# Minibinder variants against adenosine 5'-phosphosulfate reductase

The target was adenosine 5'-phosphosulfate reductase from Cytophagales.

Target sequence: MIVEETDSLTLRFAGLTPQERLEALFRLVPQEQVLFTSSFGSTSAVLLHLLSRVRPGMPVHFVDTGFHFPETLAYKELLAGRLGLRLIDVGADARRHRFTRENETWRYNPDLCCYINKVYPVDRLKGDYKVWISGLLGFQNPQRQQKTLFEKKGDILKLHPILDMSQQEVLLYLKVWDLPLHPLLAQGYESIGCTHCTARGQGRSGRWMDSTKTECGLHV

Starting binder sequence: MKKKKKKKKKKKKLDKEEPKEDLDILLEVLEEILFDPTDLSPSEIFKMGKNFIKFFIRIIARFFDPEDRREYKKELKEIKSKYKKR

All structures and outcomes here were predicted by computation, and none was measured in an experiment.

1. Once the K47F+F55Y variant was modelled, the binder was predicted to bind the target more loosely than the starting design. In the binder's third helix, Phe55 had rested against target Phe99, Asn103, Thr105, Tyr108, Asn109 and Leu112. Tyrosine kept most of this packing and added a hydrogen bond to target Thr105, but lost Asn109. Binder Lys47 had lain against the oppositely charged target Asp111, which phenylalanine only grazed. Either replacement could have caused the decline. The starting design remained the template, the best design so far and the basis for the next variant.

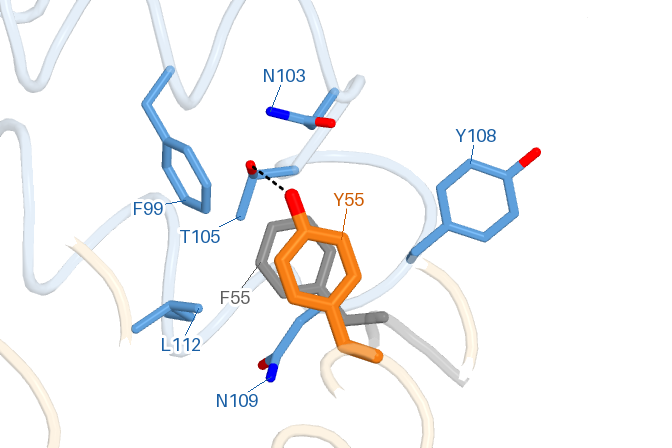
F55Y beside target Phe99, Thr105, Tyr108 and Leu112, with the old side chain in gray, the new one in orange and target residues in blue. Dashes in these pictures mark polar contacts in a single prediction; the text counts only contacts that most of the models share.

2. On this prediction, I25L+D39S+F52V would make binding stronger. Binder Asp39, in a loop, had formed a salt bridge with target Lys126 but also sat near the like charge of target Asp123. Serine gave up the bridge and hydrogen bonded to Asp123, plausibly turning a repulsion into an attraction. In the binder's second helix, Leu25 kept isoleucine's contacts with target Arg95 and Phe99 and also reached Arg96. Binder position 52 only brushed target Asn109 before and after. No replacement could be credited alone, and all three entered the template.

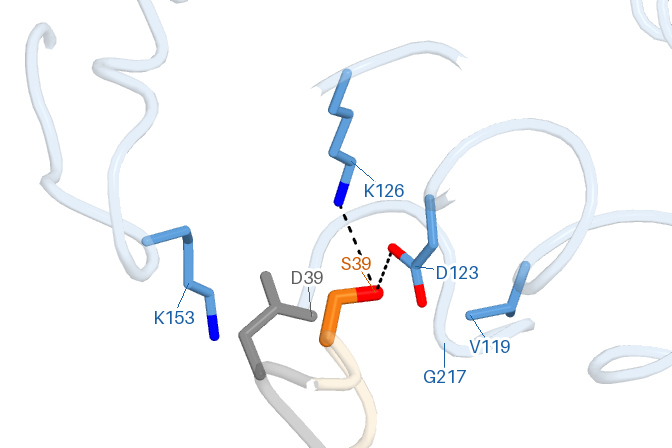
D39S with target Val119, Asp123, Lys126 and Lys153.

3. For the F55A+R58Y variant, the predicted strength of binding shrank sharply. Binder Phe55 had covered the target patch around Phe99 and Leu112, while Arg58, a turn along the same helix, had paired with target Glu104 and leaned on Tyr108. The variant could not be placed reliably on the target, so its new contacts were unknown. Losing both the ring at 55 and the charge at 58 may have been more than this particular template could absorb. Neither replacement was kept.

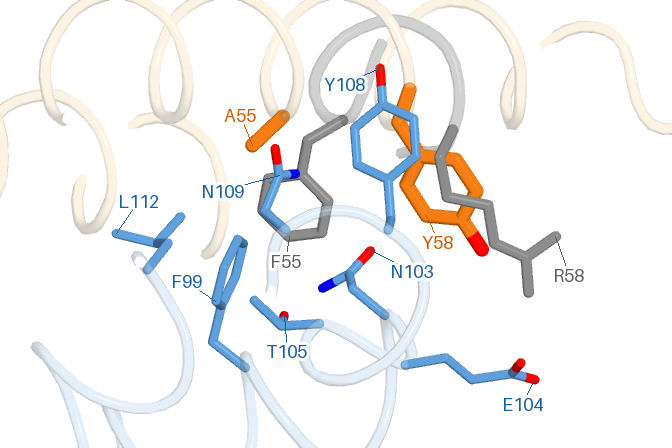
F55A+R58Y with target Phe99, Glu104, Tyr108 and Leu112.

4. Once D36E+F64G was introduced, the binder was expected to bind the target more tightly. Binder loop residue Asp36 had lacked a steady partner, whereas glutamate, longer by one methylene, made a hydrogen bond to target Tyr120 and a salt bridge with Arg124. Binder position 64 had no lasting contact in either form, so the added reach was the likelier explanation, though it was not tested alone. The binder also shifted, bringing its Leu26 onto target Phe99 and its Met48 onto target Tyr115, while its Val29 drew back from target Ile116 and its Leu40 from Tyr115. This variant became the template.

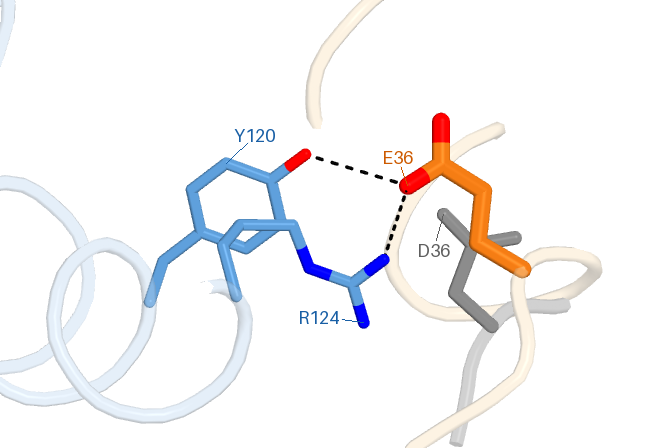
D36E with target Tyr120 and Arg124.

5. As predicted here, D24E+L25A+M48D would make binding much weaker. Binder Met48, in the third helix, had nestled against target Asp111, Leu112 and Tyr115. Aspartate would remove that nonpolar packing and put a negative charge beside another. Alanine would also shorten binder Leu25, which had touched target Arg95, Arg96 and Phe99, while binder Asp24 had hardly reached Arg95. No dependable arrangement of the complex emerged to check these inferences, and the template was retained.

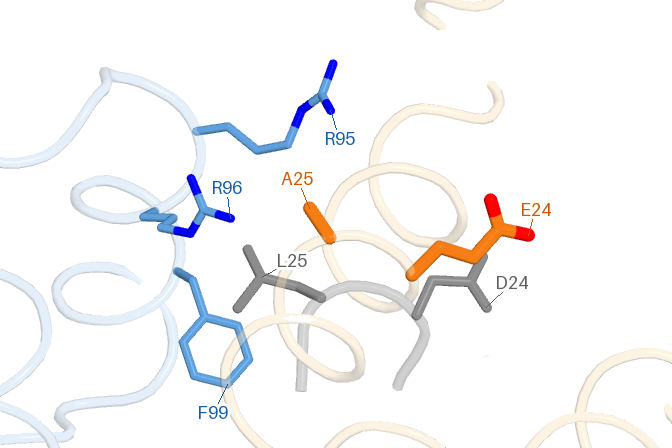
D24E+L25A with target Arg95, Arg96 and Phe99.

6. For the L25W+T38Y variant, the computed strength of binding fell steeply. Tryptophan may have been too bulky for the place binder Leu25 occupied against target Arg95, Arg96 and Phe99. In the binder's loop, Thr38 had hydrogen bonded to target Asp123, a bond that tyrosine's more distant hydroxyl would struggle to reproduce. The variant's position on the target was uncertain and the two effects could not be separated. Both replacements were dropped.

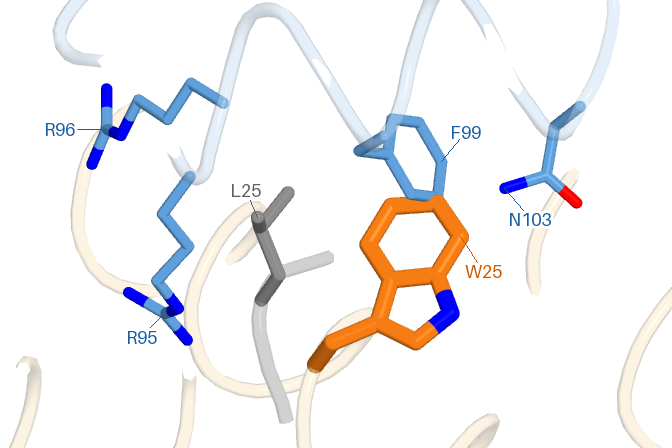
L25W, with the variant laid onto the template's pose, beside target Arg95, Arg96, Phe99 and Asn103.

7. With L25T+E44L in place, the binder was predicted to bind the target about as before. Binder Thr25 still touched target Phe99 and replaced leucine's packing against the target arginines with a hydrogen bond to Arg95. In the third helix, binder position 44 traded a salt bridge with target Lys153 for packing against Asp111. The binder shifted, so that its Val29 regained target Ile116 while its Glu36 lost target Tyr120 and Arg124. Gains and losses appeared to cancel, and the template did not change.

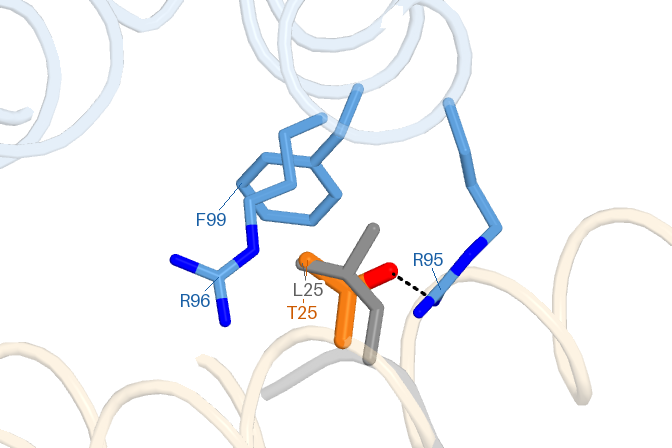
L25T with target Arg95, Arg96 and Phe99.

8. On this prediction, E28Q+I59Q would make binding far weaker. Binder Glu28, in the second helix, had formed salt bridges with target Arg95 and Arg96. Glutamine, similar in size but uncharged, only skimmed Arg96. Binder position 59 had marginal contact with target Asn103 in both forms, which suggested, without proving, that the lost charge mattered more. New salt bridges from binder Glu21 and Asp22 to target Arg95 did not make up the difference, and the variant was set aside.

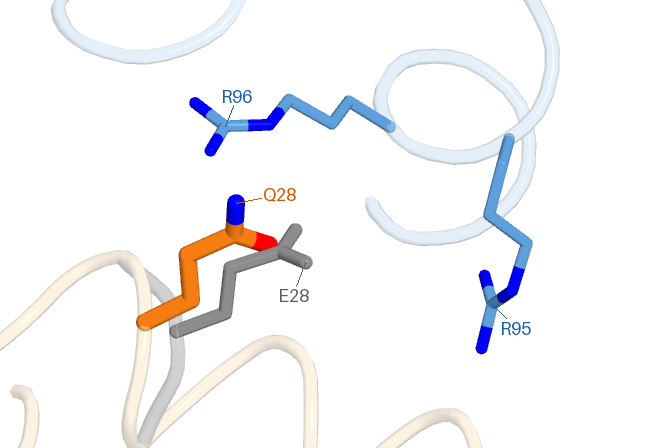
E28Q with target Arg95 and Arg96.

9. For the E32K+F55V variant, the modelled strength of binding shrank greatly. Binder Glu32, in the second helix, had paired with target Arg96 and lain against Tyr120, so lysine would set a positive charge opposite the arginine. Valine also removed the ring of binder Phe55 from the target patch around Phe99 and Leu112. Charge repulsion was a plausible cause, but the replacements came together and yielded no trustworthy placement. The template stayed the same.

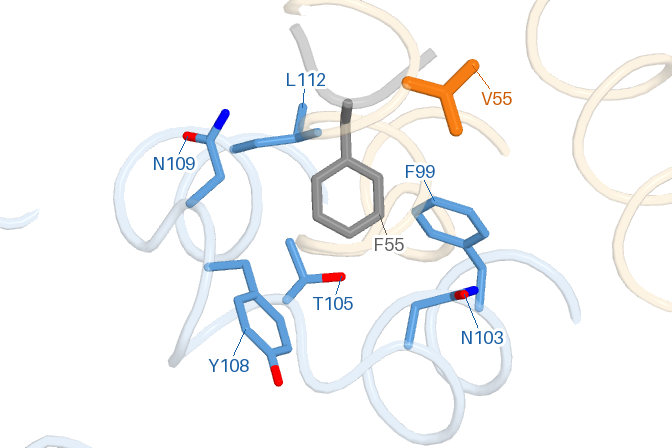
F55V, with the variant laid onto the template's pose, beside target Phe99, Asn103, Asn109 and Leu112.

10. Once E32I+V52N was introduced, the binder was expected to bind the target much more loosely. Isoleucine could not replace the salt bridge from binder Glu32 to target Arg96, which suggested that even removing this charge without reversing it was costly. Binder Val52 had only grazed target Leu112, although asparagine, a poor helix former, might have unsettled the third helix. The new contacts could not be established, and neither replacement was carried forward.

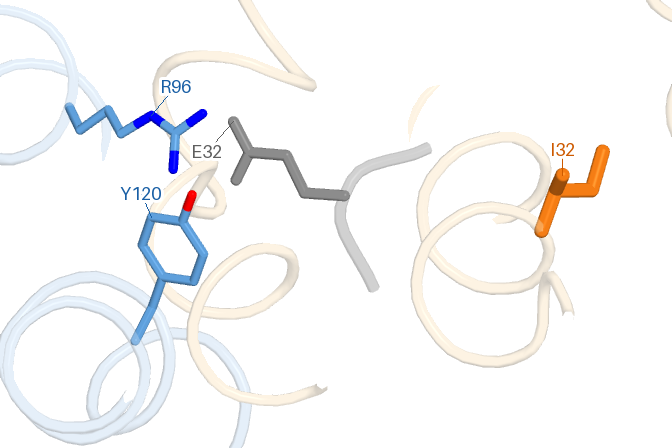
E32I, with the variant laid onto the template's pose, beside target Arg96 and Tyr120.

11. By this prediction, V29I+L40W would make binding stronger. Binder Val29, in the second helix, had scarcely reached target Arg96 and Tyr115, whereas isoleucine packed against both and against Ile116. In the binder's loop, Leu40 had brushed target Tyr115, Val119 and Lys153, and tryptophan settled against Tyr115. Binder Glu32 also recovered a hydrogen bond to that tyrosine. Fuller nonpolar packing around it apparently outweighed the losses, which included the salt bridge from binder Glu36 to target Arg124 and the hydrogen bond from binder Thr38 to target Asp123. Both replacements joined the template.

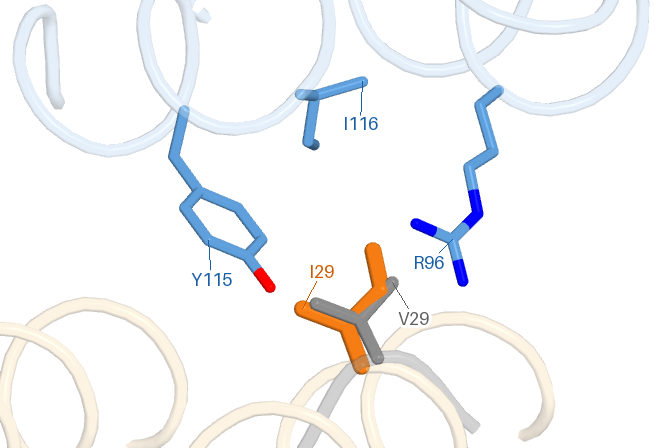
V29I with target Arg96, Tyr115 and Ile116.

12. For the P37M+R58Y variant, the predicted strength of binding dropped sharply. Binder Arg58 had rested on target Tyr108, while binder Pro37 had no steady target contact. Proline restricts the backbone, so it may have shaped the binder loop carrying Glu36 and Trp40. With no reliable model of the new complex, the contacts could not settle the cause. The template was kept.

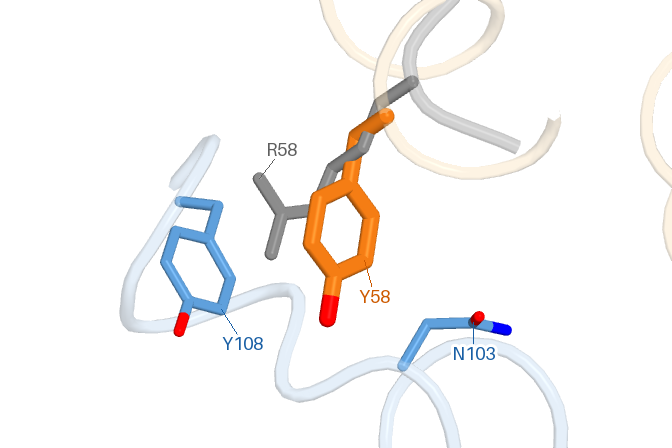
R58Y with target Asn103 and Tyr108.

13. With K6L+L34I in place, the binder was computed to bind the target more loosely. Neither position 6, in the binder's first helix, nor position 34, in its second, touched the target steadily before or after. The contacts did not explain the result, and the replacements were discarded.

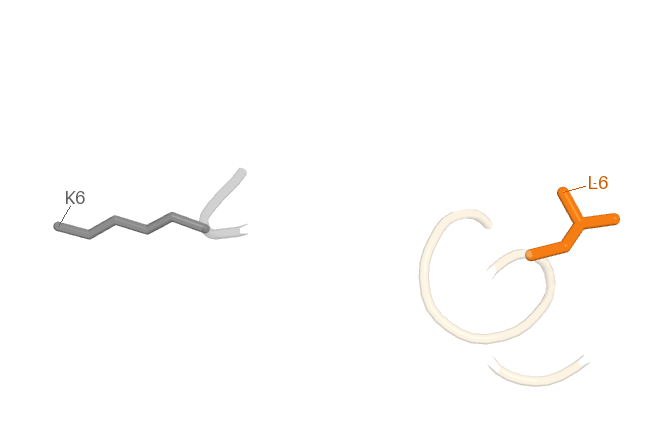
K6L, with the old binder laid onto the new pose and no target residue near enough to draw.

14. On this prediction, E32F+E36M would make binding much weaker. Binder Glu32 had held a salt bridge with target Arg96 and hydrogen bonds to Tyr115 and Tyr120, and binder Glu36 had also bonded to Tyr120. Phenylalanine and methionine could not reproduce this polar network, which probably accounted for the decline, although the variant found no well-defined position on the target. It was not taken further.

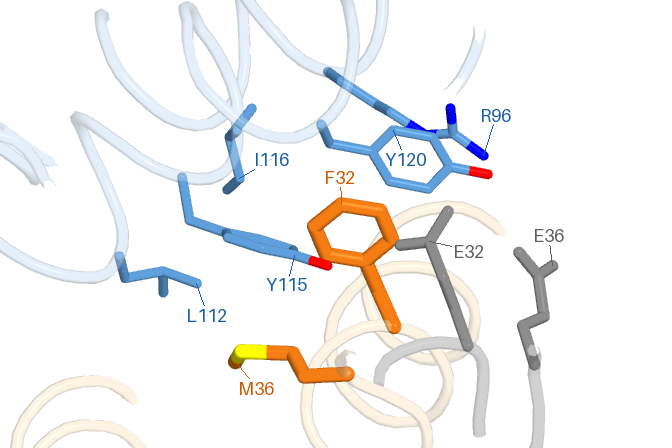
E32F+E36M with target Arg96, Tyr115, Ile116 and Tyr120.

15. For the I33E+F55N+I59S variant, the expected strength of binding shrank greatly. Binder Ile33 had packed against target Tyr115, binder Phe55 had covered target Phe99 and Leu112, and binder Ile59 had lightly touched target Asn103. Making all three polar may have stripped too much nonpolar surface from the second and third helices, or disturbed their fold. No credible placement was obtained and no single replacement could be blamed. The template stood.

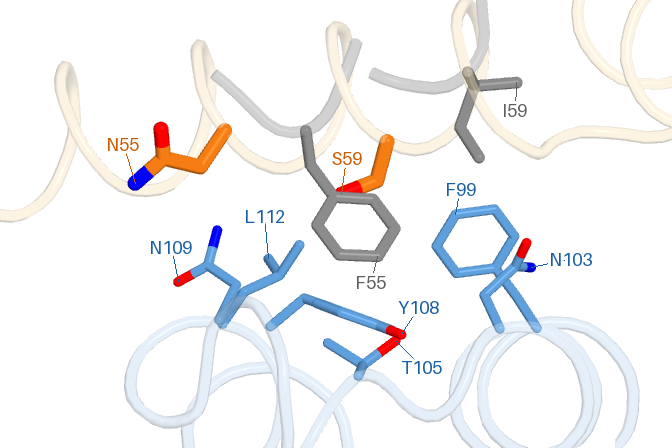
F55N+I59S with target Phe99, Asn103, Tyr108 and Leu112.

16. Once K16Q+E67K was introduced, the binder was predicted to bind the target much as before. Binder position 16, in a loop, and position 67, in the fourth helix, had no steady target contact in either form, which probably explained why their changes of charge mattered little. The template was left unchanged.

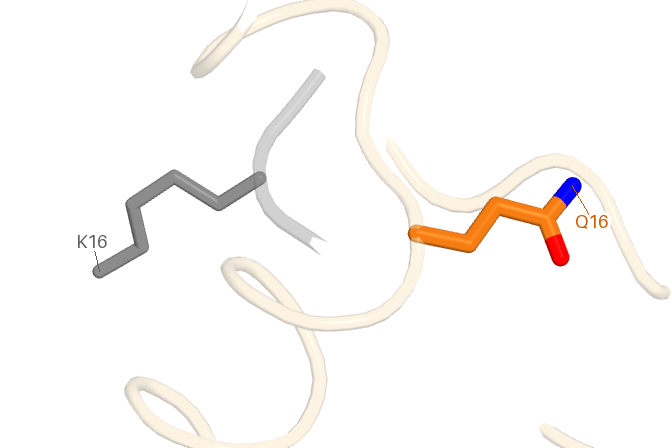
K16Q, with the old binder laid onto the new pose and no target residue near enough to draw.

17. On this prediction, F55A+R58Y, now made on the current template, would leave binding about the same. Binder Ala55 only grazed target Asn109 and Leu112, giving up phenylalanine's broad packing. Binder Tyr58 lost arginine's contact with target Tyr108, and binder Asn51 stopped packing against target Asn109. The same pair had been very damaging in variant 3, so the replacements adopted since then may have anchored the binder well enough to spare these contacts. The pair brought no gain and was not kept.

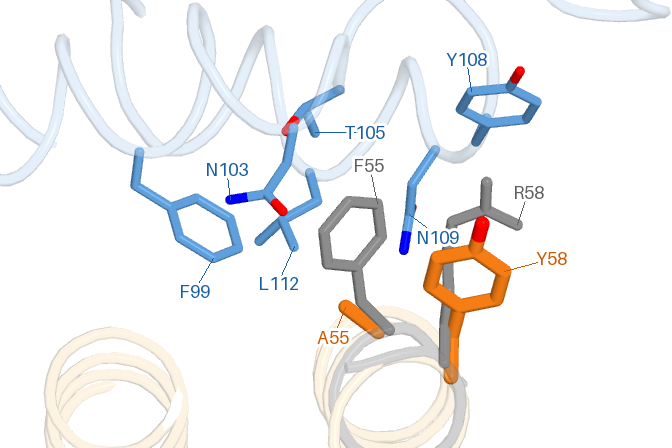
F55A+R58Y with target Phe99, Tyr108, Asn109 and Leu112.

The best design overall was variant 11, which carried I25L+V29I+D36E+D39S+L40W+F52V+F64G relative to the start. Its interface was modelled with confidence, and its predicted binding was far stronger than that of the starting design.

Final binder sequence: MKKKKKKKKKKKKLDKEEPKEDLDLLLEILEEILFEPTSWSPSEIFKMGKNVIKFFIRIIARFGDPEDRREYKKELKEIKSKYKKR

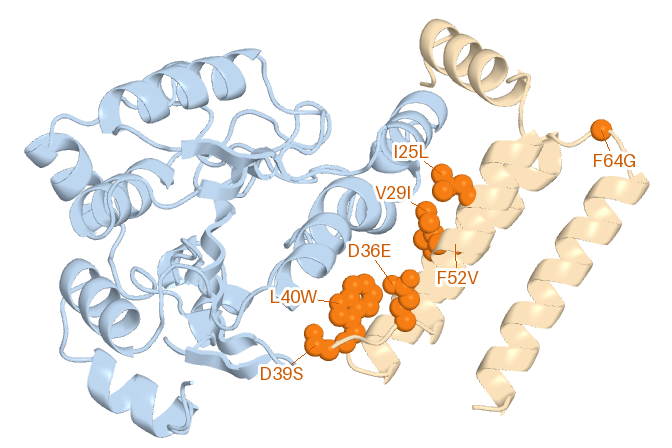
The final complex, with the target in pale blue, the binder in pale orange and the side chains that differ from the start as orange spheres.

The predictions favored acidic binder side chains facing the target's arginines and tyrosines: Glu28 against target Arg95 and Arg96, Glu32 against target Arg96, Tyr115 and Tyr120, and Glu36 reaching target Tyr120. They also favored ample nonpolar packing around target Tyr115, supplied by binder Ile29, Ile33, Trp40 and Met48. A medium-sized side chain suited binder position 25 beside target Phe99, and a small, neutral one appeared to suit binder position 39 near target Asp123. Binder Phe55 covered the target patch around Phe99 and Leu112, though the final template tolerated its loss along with that of Arg58.

The predictions disfavored every variant that removed the negative charge at binder position 28 or 32. They also went against variants that placed aspartate at binder position 48 beside target Asp111, put alanine or tryptophan at binder position 25, replaced binder Pro37, or made several nonpolar interface residues polar at once. Because every variant combined replacements, each of these single-position preferences remained an inference.